# Editing a minibinder against Ras guanine nucleotide exchange factor R

The target is the N-terminal Ras-GEF domain of Ras guanine nucleotide exchange factor R from Dictyostelium discoideum.

Target sequence: GRYVPKAGTLNKLISALTQDNKHDISRYTKTFLLTYQSFTNPWKLMEKLIQRYNVPLDEKPDVRATTQLRVVSFMQTWIERNFNDFDDQLIGQLKEFRTRLLMDNNNDLAVILGGLIKKKE

Starting binder: PKKALRRLKGLSKEELKKVIRDLANLFRDAMLEGSDDEDLAKWFEEYEEEIEAKAKENEEEGPAEAAVEIIFGFQDALDRFLNQ

Folding the sequences together gives this model.
């Protein structure tokens, strides 16, 4: 019973992992990726990462850009270290997200993500 | 939970302790984000100590199994905090 997390729990963890100015974020990301399937699953994690990329419209442009960069950086670590988490549906969602990055003029991020997907295929 | 256990069984006891310490710090940061409540911060430290004591008691079952129980404890603490 108590092991089913509320939606806010994962949001708080993702927010902490995608903040500007957090030192040791690479280490914490690796630790989260080792452990997260104890309390959630890859499909929910992807959902929350995409929601985090959708930064509120009233946010400062620098904070928006940094947050979006950190979401893609998290995905990069996830793809590089734990690609076995990705089934065909999740790979499709990664490709759709890359298209979204291009549509938003986040071309550098789209190139990074596209390269990672191609390398692992 | 079985997928998480499988990954943790590949780690040494010392690696698992580091993973648990890092995860505790992550959960504490998530609980305290935007908070300036000193009593809440103290509450988390005391709860974290309880979770760590359980880890010590459960090392005989196997380090990966003890780690999974600790991870559930941290998730439970954050869940309870968010629903206060």
């Amino acid at each position: 019973g108590r092991y089913v997390p509320k939606a806010g729990t994962l949001n708080k963890l993702i927010s902490a992992l995608t903040q500007d100015n957090k030192h040791d974020i690479s280490r914490y990301t690796k630790t989260f990726l080792l452990t997260y399937q104890s309390f959630t699953n890859p499909w929910k994690l992807m959902e929350k990462l995409i929601q985090r990329y959708n930064v509120p419209l009233d946010e400062k442009p620098d904070v928006r850009a940094t947050t979006q960069l950190r979401v893609v950086s998290f995905m990069q670590t996830w793809i590089e270290r734990n690609f076995n988490d990705f089934d065909d549906q999740l790979i499709g969602q990664l490709k759709e997200f890359r298209t979204r990055l291009l549509m938003d003029n986040n071309n550098d991020l789209a190139v990074i993500l596209g390269g990672l997907i191609k390398k692992k295929e | 939970p079985k997928k998480a256990l499988r990954r943790l069984k590949g780690l040494s006891k010392e690696e698992l302790k580091k993973v648990i310490r890092d995860l505790a710090n992550l959960f504490r940061d998530a609980m305290l984000e935007g908070s300036d409540d000193e009593d809440l911060a103290k509450w988390f430290e005391e709860y974290e100590e309880e979770i760590e004591a359980k880890a010590k008691e459960n090392e005989e079952e196997g380090p990966a199994e003890a780690a999974v129980e600790i991870i559930f404890g941290f998730q439970d603490a954050l869940d309870r905090f968010l629903n206060q």

Every structure and outcome here reflects a computed view of the interface, not a laboratory measurement.

## Variant 1

Q: Binder L78, in helix 4, rests against target T9 and L13. Could you tell me whether L to F at position 78 tends to improve or spoil predicted binding?

A: It seems to do neither, so the starting design remains the incumbent, the best so far. The ring keeps both contacts and adds target K12, suggesting that either nonpolar side chain fits.

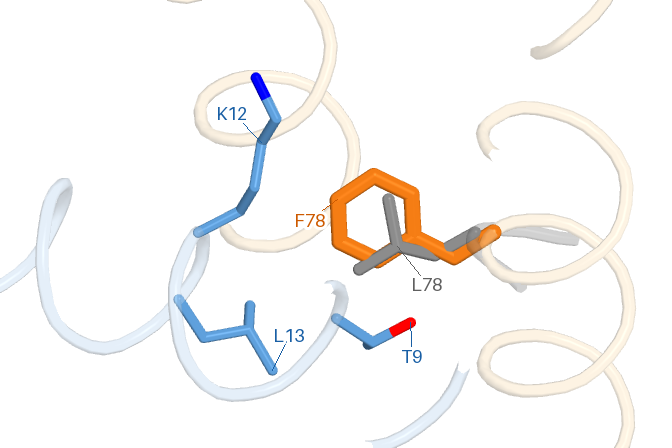
L to F at position 78, with the old side chain gray, the new one orange, and target T9, K12 and L13 blue. These views use one predicted model apiece and draw its polar contacts as dashes; the description keeps to bonds found in a majority of the models.

## Variant 2

Q: Binder K3, in helix 1, touches target Q37, while binder G62, in a loop, has no lasting target contact. Do K to A at position 3 and G to D at position 62 together do anything to predicted binding?

A: Yes, they strengthen it greatly in the prediction, and both join the incumbent. A3 only grazes target Q37, and D62 finds no steady partner. Elsewhere, binder F27 and M31 reach target T9, and binder D29 hydrogen-bonds to target Y28. Helix 2 may sit better, but neither edit can be credited alone.

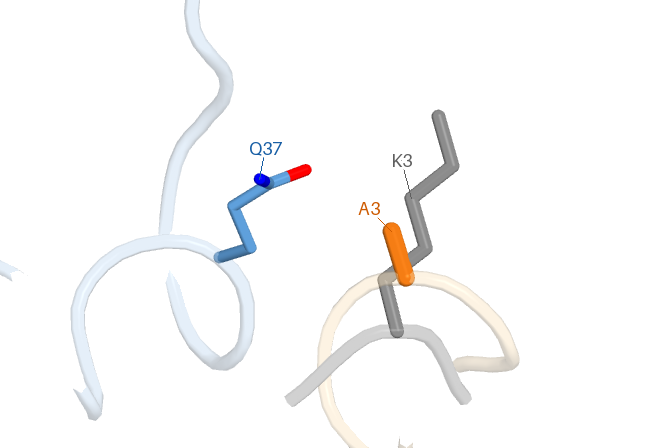
K to A at position 3, beside target Q37.

## Variant 3

Q: Binder I71, in helix 4, lies against target T35, S38 and F39. True or false: I to T at position 71 would favor predicted binding.

A: False; it is predicted to disfavor binding greatly, and the incumbent stays. Threonine hydrogen-bonds to target S38 but gives up isoleucine's packing. One polar bond probably cannot replace that nonpolar cover.

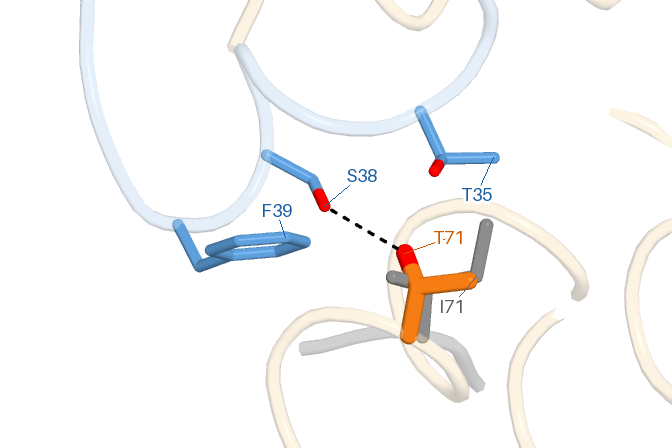
I to T at position 71, with target T35, S38 and F39.

## Variant 4

Q: Binder M31, in helix 2, meets target T9 and K12. Would M to L at position 31 tend to improve or spoil modelled binding?

A: It tends to spoil it in the model, so methionine stays. Leucine keeps target K12 but loses T9, perhaps because its branched side chain lacks methionine's flexible reach.

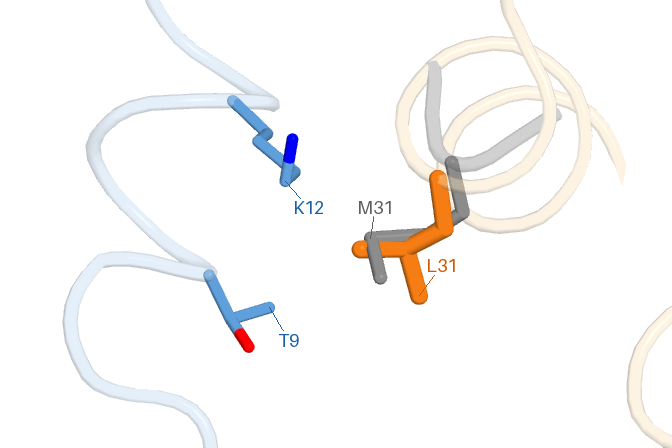
M to L at position 31, near target T9 and K12.

## Variant 5

Q: Binder L26, in helix 2, nestles among target L13, L17, Y28 and F32. Does L to Y at position 26 affect predicted binding at all?

A: Not really, and the incumbent stands. Tyrosine lies against target Y28 and T31, and the binder shifts, bringing its V19 onto target L34. The bulkier side chain may not fit leucine's hydrophobic pocket, with new contacts making up the loss.

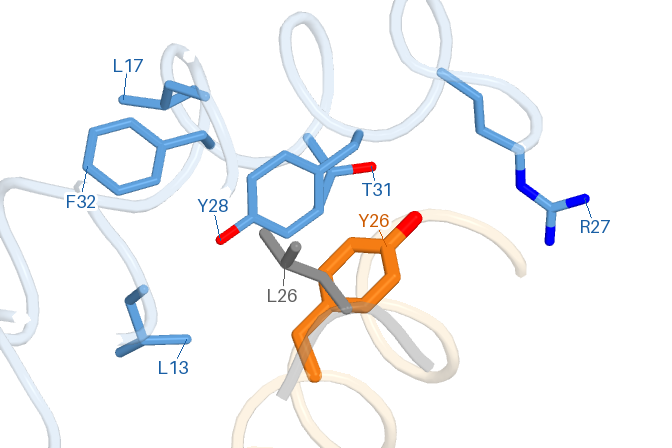
L to Y at position 26, amid target L13, L17, R27, Y28, T31 and F32.

## Variant 6

Q: Binder Q75, in helix 4, leans on target F39. True or false: Q to I at position 75 would favor computed binding.

A: False; computed binding is about the same, and glutamine stays. Isoleucine keeps target F39 and adds P5. Binder K2 also approaches the like-charged target R2, which may offset any gain in this setting.

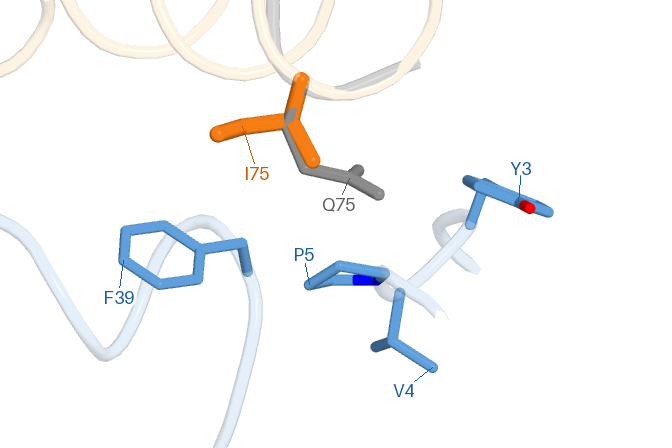
Q to I at position 75, with target Y3, V4, P5 and F39.

## Variant 7

Q: Binder D36 sits in a loop with no consistent target contact. Can you say whether D to E at position 36 tends to improve or spoil predicted binding?

A: It seems to do neither, and aspartate stays. Glutamate also lacks a steady partner, so lengthening the side chain while keeping its charge probably changes little.

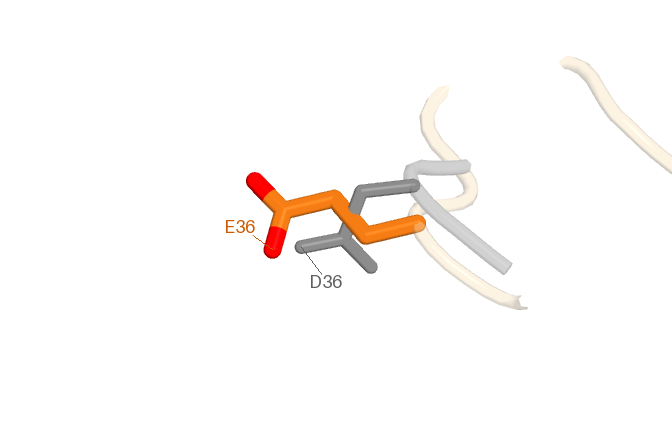
D to E at position 36, with no target residue near enough to draw.

## Variant 8

Q: Binder I71 still touches target T35, S38 and F39. Does I to H at position 71 do anything to modelled binding?

A: Yes, modelled binding weakens, and the edit is dropped. Histidine hydrogen-bonds to target S38 and keeps F39 but loses T35. Retaining some packing may explain why it costs less than threonine.

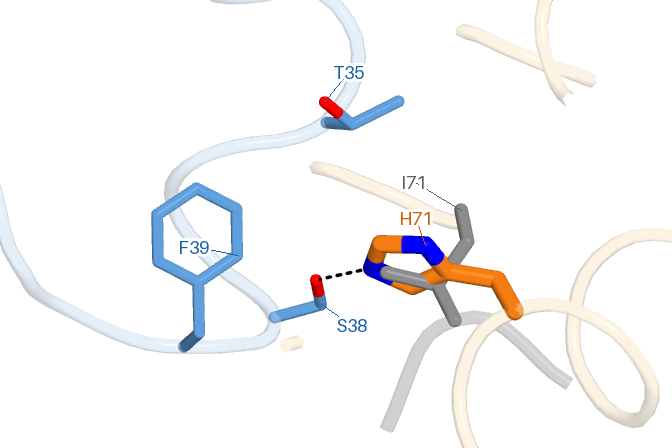
I to H at position 71, beside target T35, S38 and F39.

## Variant 9

Q: Binder N83, at the end of helix 4, hydrogen-bonds to target K6. True or false: N to M at position 83 would favor predicted binding.

A: True, and this variant becomes the incumbent. Methionine trades the hydrogen bond for contact with target Y3, while binder L82 reaches target V4. Nonpolar contact with the target's N-terminal loop may help in this particular design, though that does not show methionine is required.

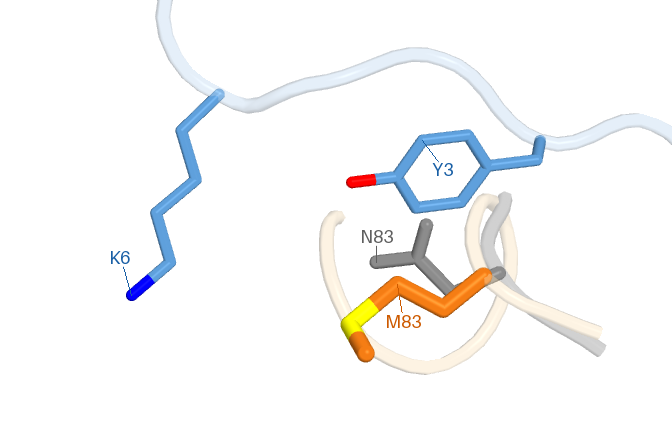
N to M at position 83, with target Y3 and K6.

## Variant 10

Q: Binder M83 now rests on target Y3. Would you expect M to S at position 83 to improve or spoil binding?

A: It is predicted to do neither, so methionine stays. Serine merely brushes target V4, and binder L82 loses its contact there. Since these losses cost so little, the contacts alone do not explain methionine's earlier gain.

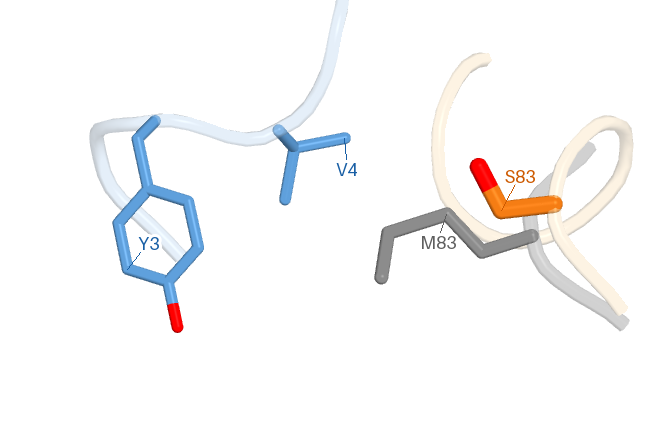
M to S at position 83, near target Y3 and V4.

## Variant 11

Q: Binder D37, in a loop, forms a salt bridge with target R2. Does D to Y at position 37 change predicted binding at all?

A: Yes, predicted binding weakens, and aspartate stays. Tyrosine lies against target R2 and Y3 and hydrogen-bonds to their backbone, while binder D36 takes up a salt bridge with R2. A negative charge at position 37 appears to be worth more than these replacements.

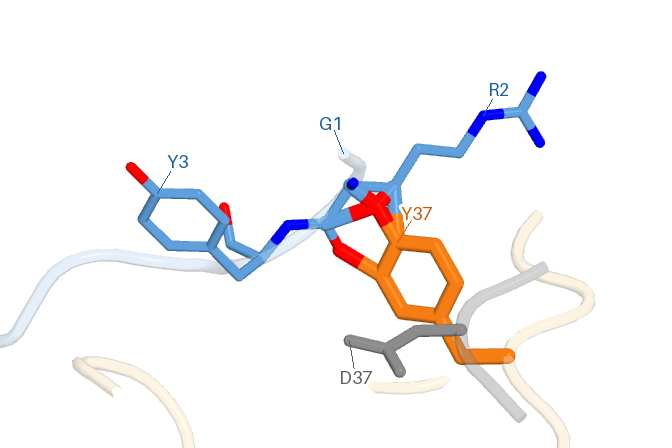
D to Y at position 37, with target G1, R2 and Y3.

## Variant 12

Q: In the incumbent carrying M83, binder I71 contacts target T35, S38 and F39. True or false: I to T at position 71 would favor computed binding here.

A: False; computed binding is far weaker, and isoleucine stays. Threonine keeps target T35 this time and hydrogen-bonds to S38, but again loses F39. The site seems to prefer a larger nonpolar side chain.

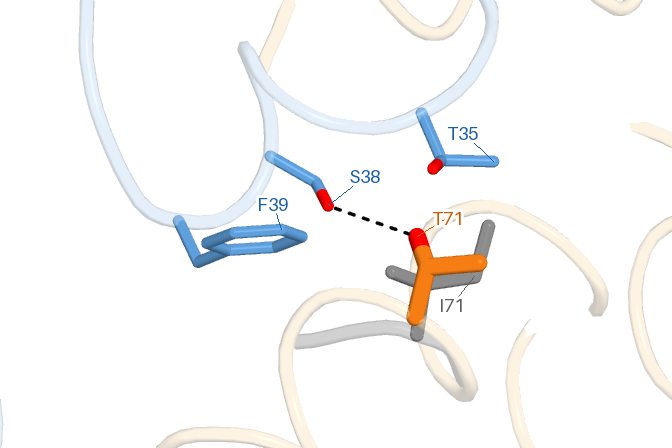
I to T at position 71, next to target T35, S38 and F39.

## Variant 13

Q: Binder F27, in helix 2, sits against target T9, L13 and F39. Could you tell me whether F to H at position 27 tends to improve or spoil predicted binding?

A: It tends to improve it in the prediction, giving a new incumbent. Histidine keeps target L13 and F39 but releases T9. Binder L5, D22 and A30 gain contacts with target T35, Y28 and K12, respectively. The smaller, more polar ring may let the helices settle differently.

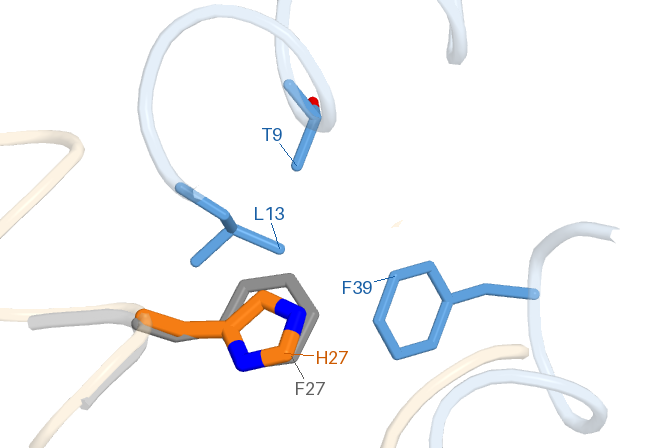
F to H at position 27, with target T9, L13 and F39.

## Variant 14

Q: Binder I71 now only skims target T35 and S38, while binder F81, also in helix 4, touches target R2. Do I to N at position 71 and F to Y at position 81 together affect modelled binding?

A: Yes, modelled binding weakens greatly, and neither is kept. N71 touches target T35, while Y81 has no stable target contact. The loss fits the other polar replacements at position 71, but either edit could be responsible.

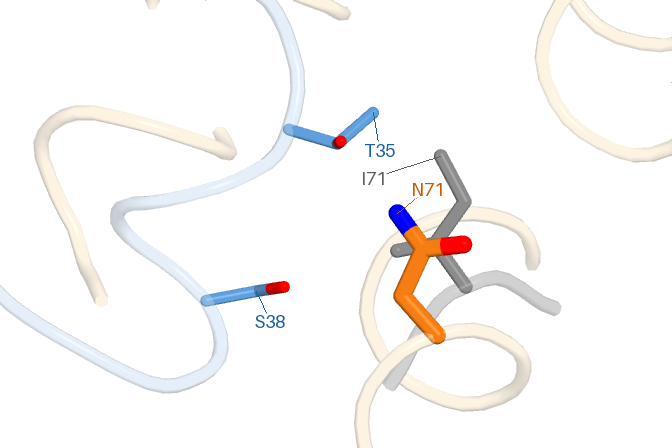
I to N at position 71, beside target T35 and S38.

## Variant 15

Q: Binder Q75 now lies against target S38 and F39. True or false: relative to this incumbent, Q to I at position 75 would favor predicted binding.

A: False; it is predicted to disfavor binding greatly, so glutamine stays. Isoleucine touches target Y3 and F39, while binder L5, L8 and D22 lose contacts with target T35, L34 and Y28. This edit is neutral in variant 6, whose binder lacks H27 and M83, so the newer arrangement may depend more on glutamine.

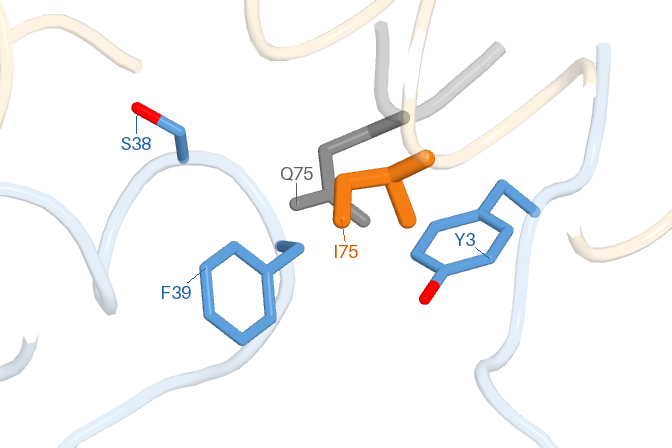
Q to I at position 75, near target Y3, S38 and F39.

## Variant 16

Q: Binder D79, in helix 4, forms a salt bridge with target K6. Would D to N at position 79 tend to improve or spoil computed binding?

A: Apparently neither, and the incumbent stands. Uncharged asparagine hardly reaches target K6, suggesting that this salt bridge contributes little.

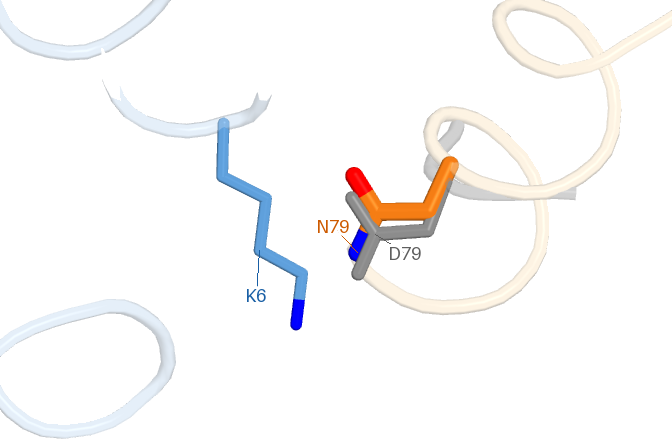
D to N at position 79, with target K6.

## Variant 17

Q: Binder M83 still touches target Y3. Does M to N at position 83, restoring the starting residue, do anything to predicted binding?

A: Not really; the prediction is neutral, and methionine stays. Asparagine makes only glancing contact with target R2, Y3 and V4. With binder H27 present, methionine's advantage seems to fade.

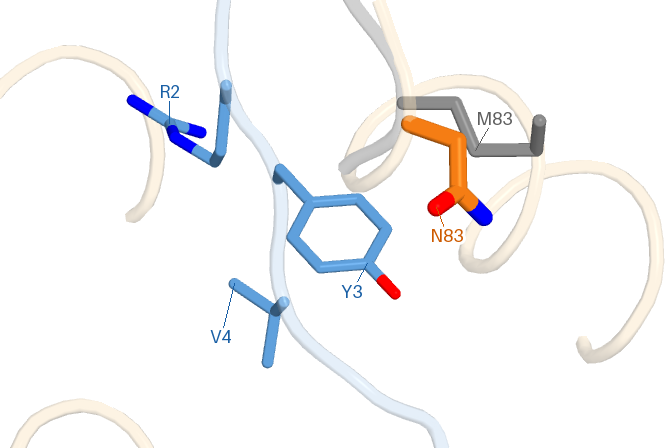
M to N at position 83, beside target R2, Y3 and V4.

## The final incumbent

The best design is variant 13, predicted to bind far better than the start. It carries K to A at position 3, F to H at position 27, G to D at position 62 and N to M at position 83.

Final binder: PKAALRRLKGLSKEELKKVIRDLANLHRDAMLEGSDDEDLAKWFEEYEEEIEAKAKENEEEDPAEAAVEIIFGFQDALDRFLMQ

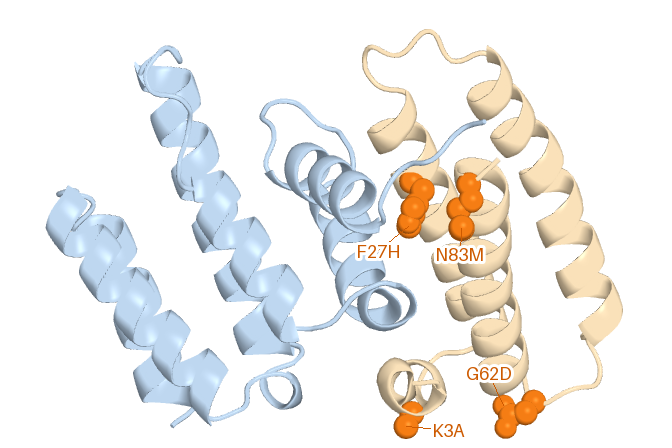
The final complex, with the target pale blue, the binder pale orange, and side chains that differ from the start as orange spheres.

## What this target wants

The predictions favor a helix 2 that covers the target's hydrophobic patch around L13, L17 and F32. Binder L26 sits there, though tyrosine is tolerated with a shift. Histidine is favored over phenylalanine at position 27, and methionine over leucine at 31.

Near target T35, S38 and F39, the predictions favor nonpolar isoleucine at binder position 71 and, in the final setting, glutamine at 75. They also favor aspartate at 37, facing target R2, and binder A3 and D62 as a pair. Positions 36, 78 and 79 tolerate the edits tried, and methionine at 83 helps only in some comparisons.

The predictions argue against polar replacements at position 71, trading the charge at 37 for a ring, and assuming that a neutral edit stays neutral once the binder changes elsewhere.